Mutations in a minibinder against a bacterial DUF1488 family protein

Target, a bacterial DUF1488 family protein or one domain of it: MNPQPKTGPVDVIRDGALKATIWENEGENGVYFSTVLARTYEDTDGRLRDTHSFTGSDLLRVAELARRAYEHVSEYRAALNHQHKADPDESLRDEYQHAM

Starting minibinder, 85 residues: SMSFEDALKQLEAARGKFKSNAFEAILLVLKAFHDAAKRDIGAENEDKIRFDLTLDPKTQAATITVDDDGNGTVFKLKGDPKAND

The predicted pose of the binder on its target:
């Protein structure tokens, strides 16, 4: 088994300026995943920045992006389980926040 | 943490305190997470799917956390306080 060094999020899913960033974290009960939803915009200086504020027209797209992100995590976990067994039957209150 | 049914009750109690578009988005994500979690662990294990829901009408913000016995996901929405419904 060859561990890989951490280089960033495990996946980024986009719908135009909207994105879902998926992070893998080490928690007390093993590996857990956090998904952060953001909208990328260009500020007045021309720099790209992320915000968690969404317009009304973005909300349905954000909801669909969140659904897609959850499926990506589920597929990733399933692939890990094929490599070896995991037993997640413990307390399920894990720390899962990850700053953008 | 709570069941999906209890999360729906908590969200419905906040109807009218959120702008309609924000409320609808929170509801759609909650349902989407529930459906995806049921696919992940099987509908017979629905009792193991746990939710936490934090709602702040003053800022129009919401956080939904779902965990399906080892697969946790969080959604954060910050509303636009200047937007009109």

The site on the target combined a helical face, running from Gly56 to Arg77, with a strand from Tyr32 to Leu37 and a stretch from Thr51 to Thr55. Nothing was measured in the lab: the structures were computed, and each effect was judged from the predicted interface. The starting binder could not be placed reliably on the target.

The first step changed Lys76 to Glu in the binder's third strand and gave a predicted gain. The binder now took up a defined position, with Glu76 just grazing target His52. So light a contact did not explain why the charge reversal helped. This variant became the working design.

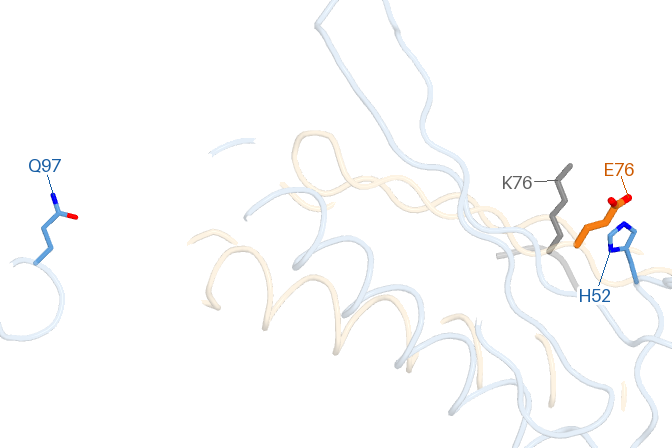
Binder Lys76 to Glu near target His52 and Gln97, with the old side chain in gray, the new one in orange and target residues in blue. In every panel, a dashed line is a polar contact in that particular model; a bond that most other predictions lack is treated as absent in the text.

Phe75 to Asp, in the same strand, was predicted to be severely damaging. Phe75 had rested against target Leu37 and Phe54, whereas the Asp variant had no dependable binding mode. A short, charged side chain was probably a poor substitute for a ring on this hydrophobic surface. Phe75 stayed.

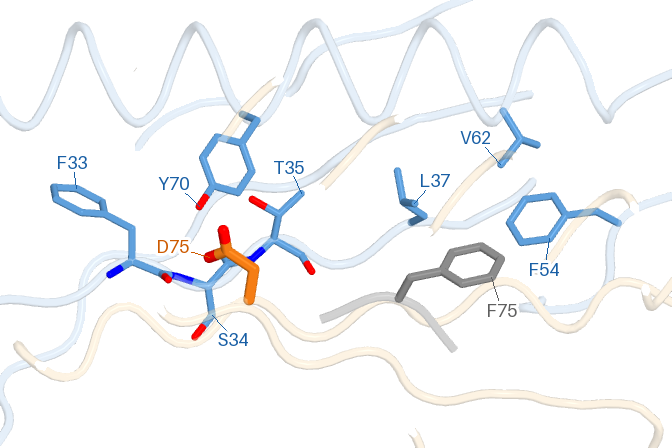
Phe75 to Asp, laid onto the earlier pose, with target residues including Leu37, Phe54 and Tyr70.

The next step paired Asn21 to Leu, in the binder's second helix, with Glu76 back to Lys, and the modelled interface deteriorated sharply. Asn21 had brushed target Thr55, Gly56 and Leu59, and Glu76 had skimmed His52, but the variant could no longer be placed with confidence. Undoing the earlier gain may have been enough, so the effect of Leu21 remained unknown. Neither mutation was kept.

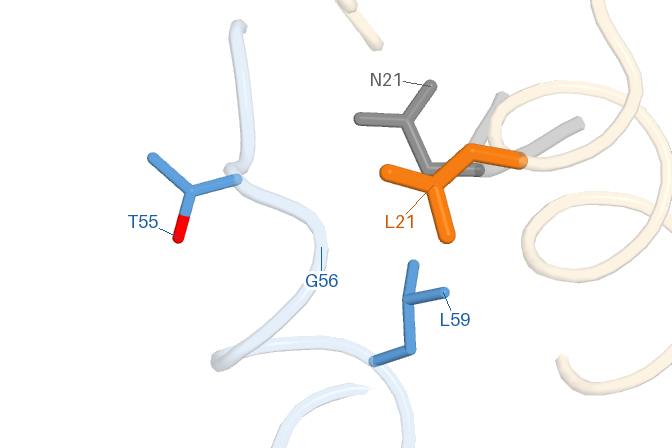
Asn21 to Leu, laid onto the earlier pose, beside target Thr55, Gly56 and Leu59.

Ala25 to Lys and Leu28 to Phe, made together in the second helix, brought a large predicted loss. Leu28 had leaned on target Leu59, which Ala25 only just reached, and with the replacements the binder's position became uncertain. Added charge or bulk beside that leucine could have been responsible, but the two were not separated. Both mutations were dropped.

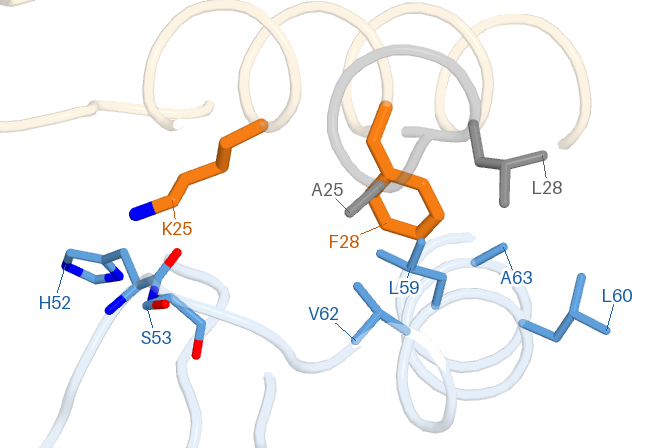
Ala25 to Lys and Leu28 to Phe, with target residues including Leu59, Leu60 and Ala63.

With Val29 to Ala, also in the second helix, the design was expected to be a much weaker binder. Val29 had sat against target Ala66, and trimming it left no reliable pose. Alanine was probably too small to fill the space opposite such a short target side chain. The working design retained Val29.

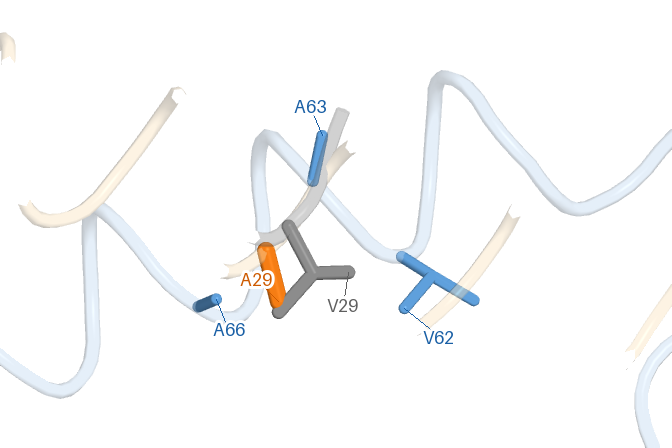
Val29 to Ala opposite target Val62, Ala63 and Ala66.

Further along that helix, Ala36 to Trp produced a large predicted loss. Ala36 had lain against the ring of target Tyr70, while the Trp variant found no convincing placement. The close approach of the helices there likely left no room for an indole, and Ala36 was kept.

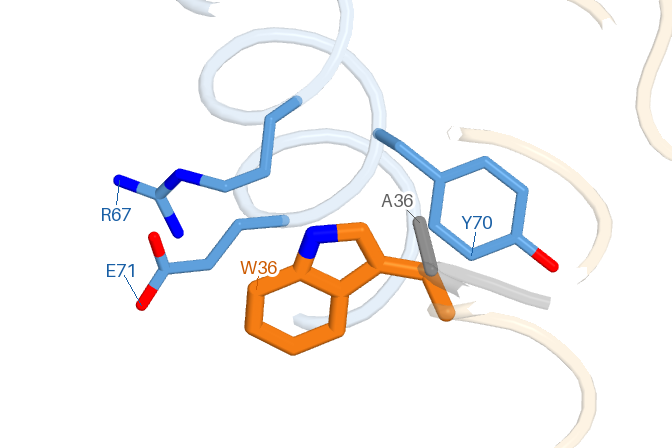
Ala36 to Trp beside target Arg67, Tyr70 and Glu71.

Thr73 to Asp, in the third strand, was predicted to be advantageous. Thr73 had touched target Tyr70. In a shifted pose, Asp73 formed a salt bridge with target Arg77, hydrogen-bonded to the backbone of Phe33 and lay against Phe33 and Val73. Binder Phe75 gained contact with target Thr35, Tyr70 and Val73, while binder Asn71 let go of Tyr70 and Ser74. The charge pairing and the reseated ring may both have contributed. Asp73 was carried forward.

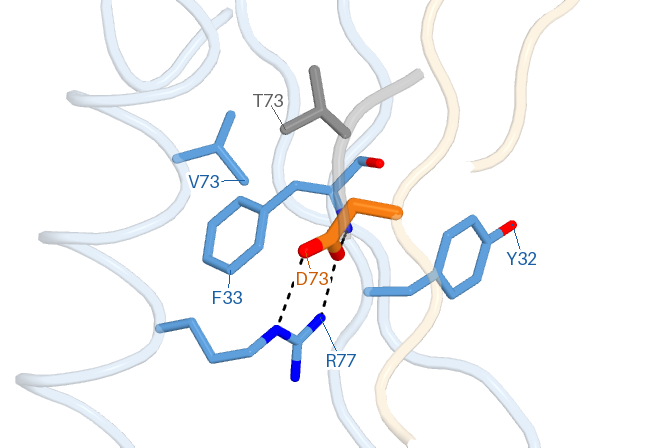
Thr73 to Asp, with the old binder laid onto the new pose, near target Tyr32, Phe33, Val73 and Arg77.

The modelled interface deteriorated on changing Arg50 to Lys in the binder's first strand. Neither side chain held a steady contact with the target, yet binder Phe33 came away from target Tyr70, binder Asp40 lost its hydrogen bond to target Ser74, and Asp73 no longer lay against target Phe33. The effect appeared indirect, by a route the contacts did not reveal. Arg50 stayed.

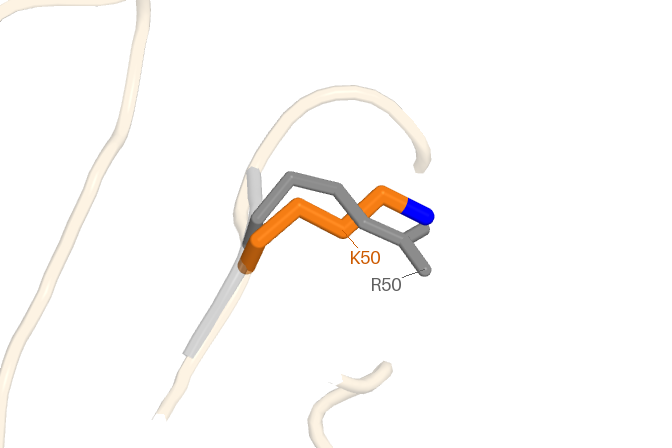
Arg50 to Lys, with no target residue near enough to be drawn.

Asp68 to Glu, in the second strand, yielded a predicted gain. Both acids hydrogen-bonded to target Tyr70, but Glu also rested against it. The extra methylene seemed to add contact while preserving the polar interaction, and Glu68 entered the working design.

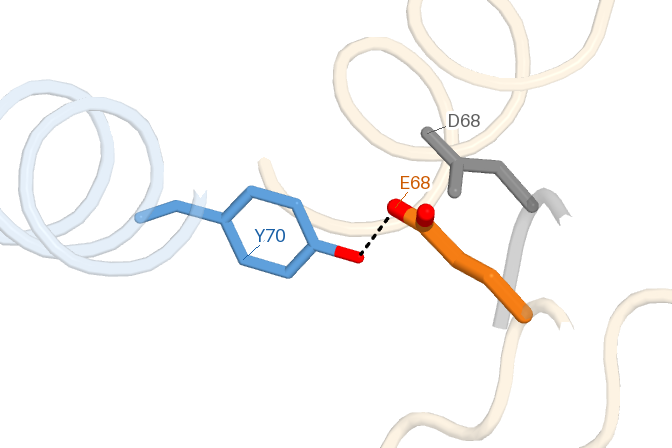
Asp68 to Glu next to target Tyr70.

Leu28 to Ile, in the second helix, was expected to make a weaker binder. Ile kept the contact with target Leu59 and added Leu60 and Ala63, while binder Val29 reached Leu37 and binder Ala32 reached Ala63. However, binder Lys78 lost its backbone hydrogen bond to target Leu37 and its contact with Val36 and Ala38. The beta-branched residue may have tightened the helix side at the expense of the strand side. Leu28 was retained.

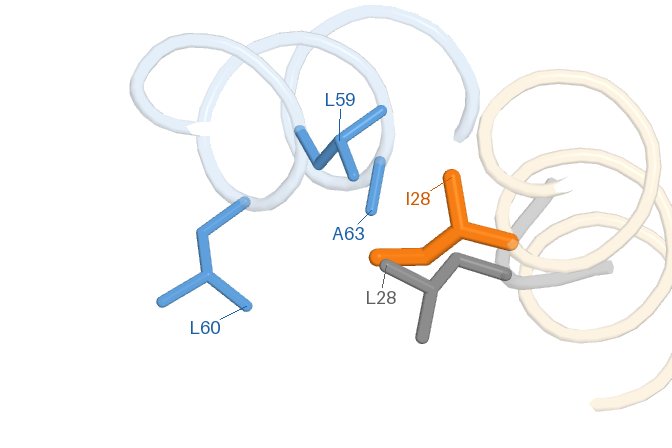
Leu28 to Ile facing target Leu59, Leu60 and Ala63.

Asp73 to Glu was predicted to be tolerated, with no clear change. The longer acid reproduced the salt bridge to target Arg77, the hydrogen bond to the Phe33 backbone and the contacts with Phe33 and Val73, suggesting that either length served. Binder Lys82 also moved away from the like charge of target Arg49, to no evident benefit. The working design kept Asp73.

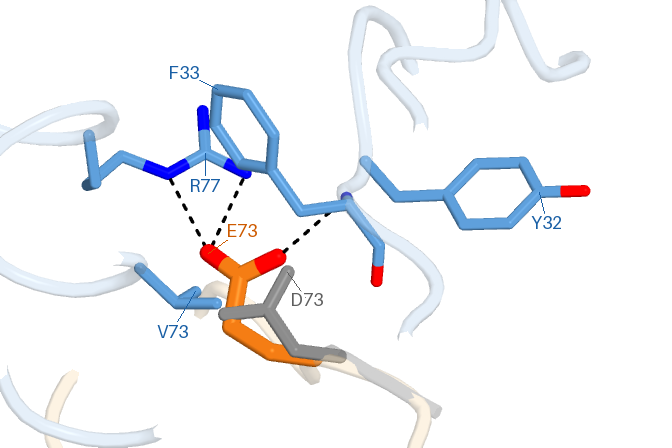
Asp73 to Glu among target Tyr32, Phe33, Val73 and Arg77.

Changing Glu76 to Phe caused a large predicted loss. By this stage Glu76 paired through its backbone with target Thr35 and Leu37 and lay against Val36. Phe preserved the pairing but not the Val36 contact. Binder Lys78 left Val36 and its backbone bond with Leu37 for His52, and Phe75 lost target Val73. A bulky ring probably disturbed the fit along the paired strands, and Glu76 stayed.

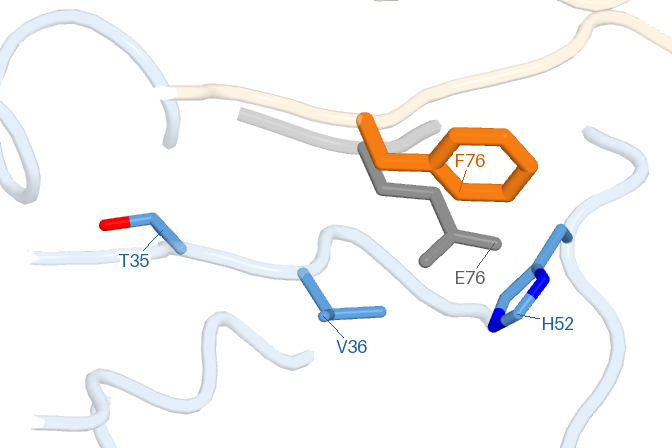
Glu76 to Phe near target Thr35, Val36 and His52.

When binder Phe33 was changed to Leu in the second helix, the modelled interface improved. Leu touched target Ala66 and Tyr70 as Phe had. In addition, binder Val29 now reached Leu37 and Val62 and binder Ala32 met Ala63, although Phe75 lost Val73. The smaller hydrophobic residue may have let the helices settle closer together. Leu33 was adopted.

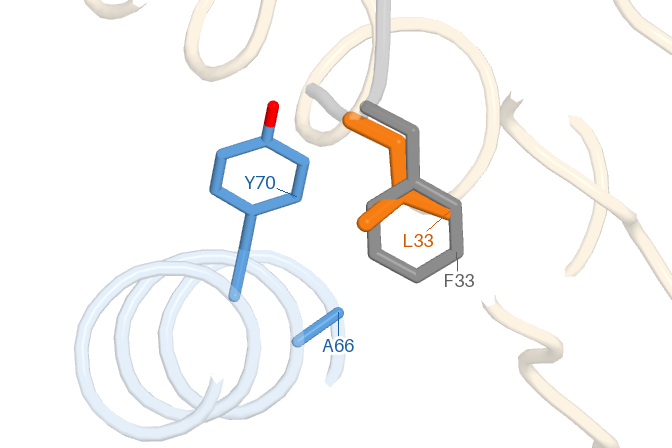
Binder Phe33 to Leu against target Ala66 and Tyr70.

Val29 to Tyr together with Glu76 to Thr left the prediction essentially unchanged. Tyr29 met the same target residues as Val, namely Leu37, Val62 and Ala66, and Thr76 kept the strand pairing while touching Val36. Nearby contacts were traded: binder Leu33 lost Ala66, Phe75 exchanged Ala69 for Val73, and Glu68 settled against Tyr70 again. Both mutations seemed to be accommodated, though opposing effects could have cancelled. Neither was carried forward.

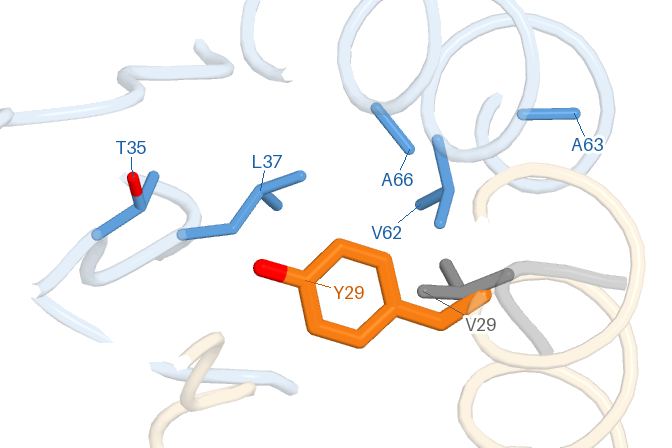
Val29 to Tyr, with target residues including Leu37, Val62 and Ala66.

Ala32 to Glu, in the second helix, gave neither a predicted gain nor a loss. Glu maintained the contact with target Ala63 and extended to Arg67, but it also came near the like charge of target Glu64. Repulsion may have offset the added contact. Ala32 remained.

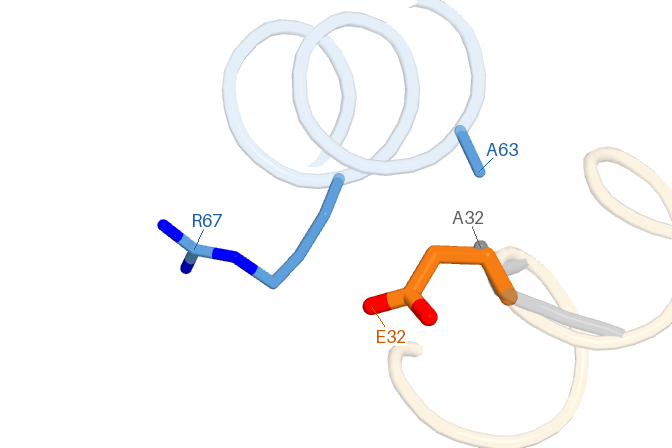
Ala32 to Glu beside target Ala63 and Arg67.

Arg50 to Gly, combined with Thr59 to Asn in a binder loop, was predicted to be neutral. Thr59 had only skimmed target His52, and neither new residue made a lasting contact. Tolerance of Gly argued against a strict need for Arg50 and left the earlier loss with Lys unexplained. The pair was not adopted.

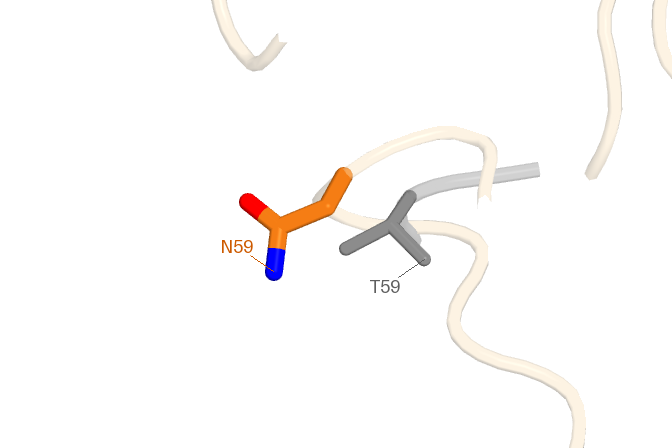
Thr59 to Asn, with no target residue close enough to appear.

Shortening Glu76 to Asp left the modelled interface about as good as before. Asp held the backbone pairing with target Thr35 and Leu37 and touched Val36. Binder Lys78 gained His52 but lost its backbone bond to Leu37, while binder Ala25 and Asp40 parted from target Phe54 and Tyr70, respectively. That Lys78 bond therefore seemed dispensable. Glu76 stayed in the working design.

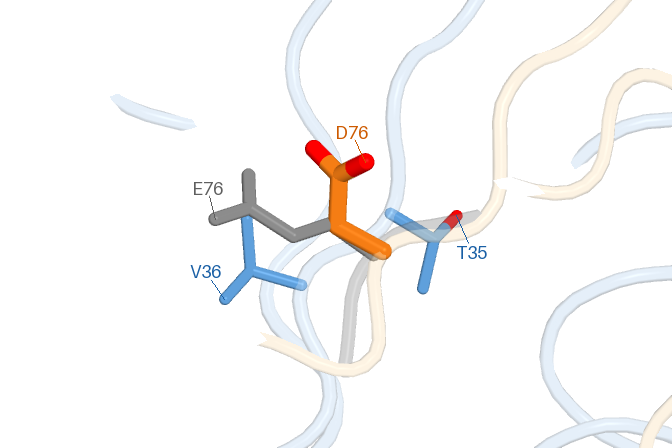
Glu76 to Asp alongside target Thr35 and Val36.

Glu5 to Lys in the first helix and Gly72 to Lys in the third strand were together expected to give a stronger binder. Position 5 had no steady target contact in either form. Gly72 had grazed target Tyr32, whereas Lys72 hydrogen-bonded through its backbone to Arg77. Binder Asp73 gave up target Phe33 and met Tyr70, Phe75 gained Ala66, Asp80 gained Ser53, and Asp40 lost Tyr70. The rearrangement pointed toward position 72, but neither mutation was tested alone. Both were kept.

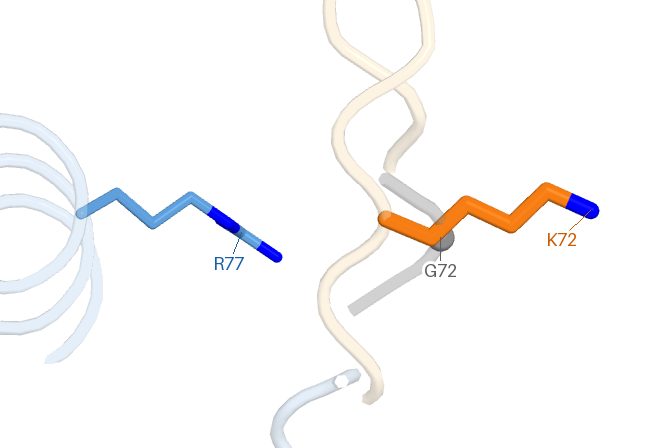
Gly72 to Lys near target Arg77.

Gly79 to Ala, in the loop after the third strand, was predicted to be damaging. Gly had lightly touched target His52, and Ala brushed Ser53 as well, but neighbouring binder Lys78 lost its contact with target Val36. The loop may have needed the backbone freedom of glycine to seat that lysine. Gly79 was retained.

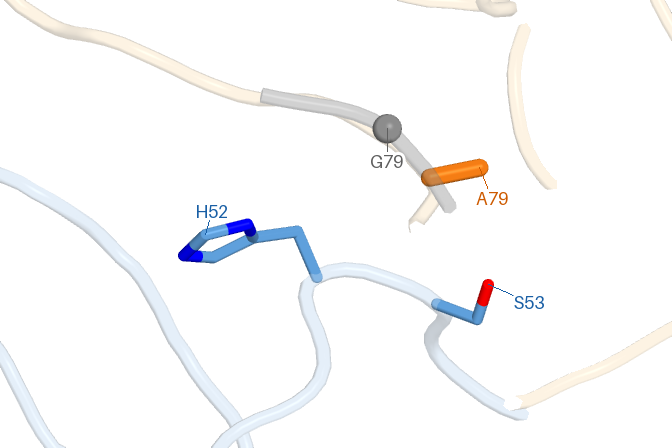
Gly79 to Ala beside target His52 and Ser53.

The best design overall carried Glu5 to Lys, Phe33 to Leu, Asp68 to Glu, Gly72 to Lys, Thr73 to Asp and Lys76 to Glu. It showed a large predicted gain over the start, and its interface was modelled with confidence.

Final sequence: SMSFKDALKQLEAARGKFKSNAFEAILLVLKALHDAAKRDIGAENEDKIRFDLTLDPKTQAATITVDEDGNKDVFELKGDPKAND

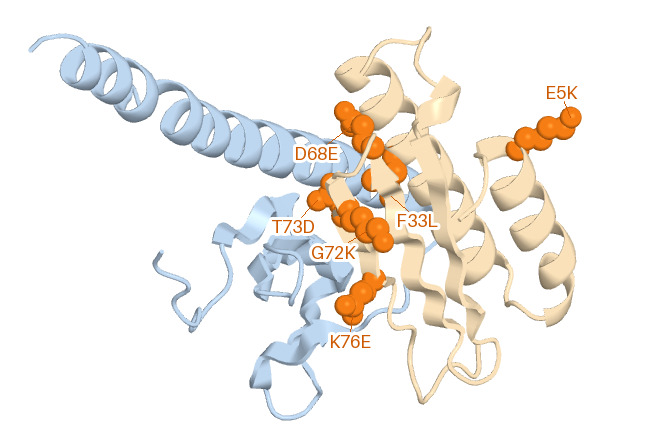
The whole final complex, with the target in pale blue, the binder in pale orange and side chains that differ from the start as orange spheres.

Taken together, the predictions favored a binder that laid a helix on the target's helical face and paired a strand with the target's strand. On the binder helix, they favored Leu28 against target Leu59, a residue larger than alanine at position 29 against Leu37 and Ala66, Leu over Phe at position 33, and a small residue at position 36 against Tyr70. Binder Glu68 added a hydrogen bond to that tyrosine. On the binder strand, the backbones of Val74 and Glu76 paired with target Phe33, Thr35 and Leu37. The preferred side chains there were an acid at position 73 for target Arg77, hydrophobic Phe at 75, and Glu, Asp or possibly Thr at 76, followed by a flexible Gly79.

The predictions disfavored Asp at binder position 75, Lys or Phe at 76, Trp at 36, Ala at 29 or 79, Ile at 28 and, for no clear reason, Lys at 50. Variants that pulled binder Lys78 off target Val36 fared worse even when they added contacts elsewhere, which suggested that the helix and the strand needed to stay seated together.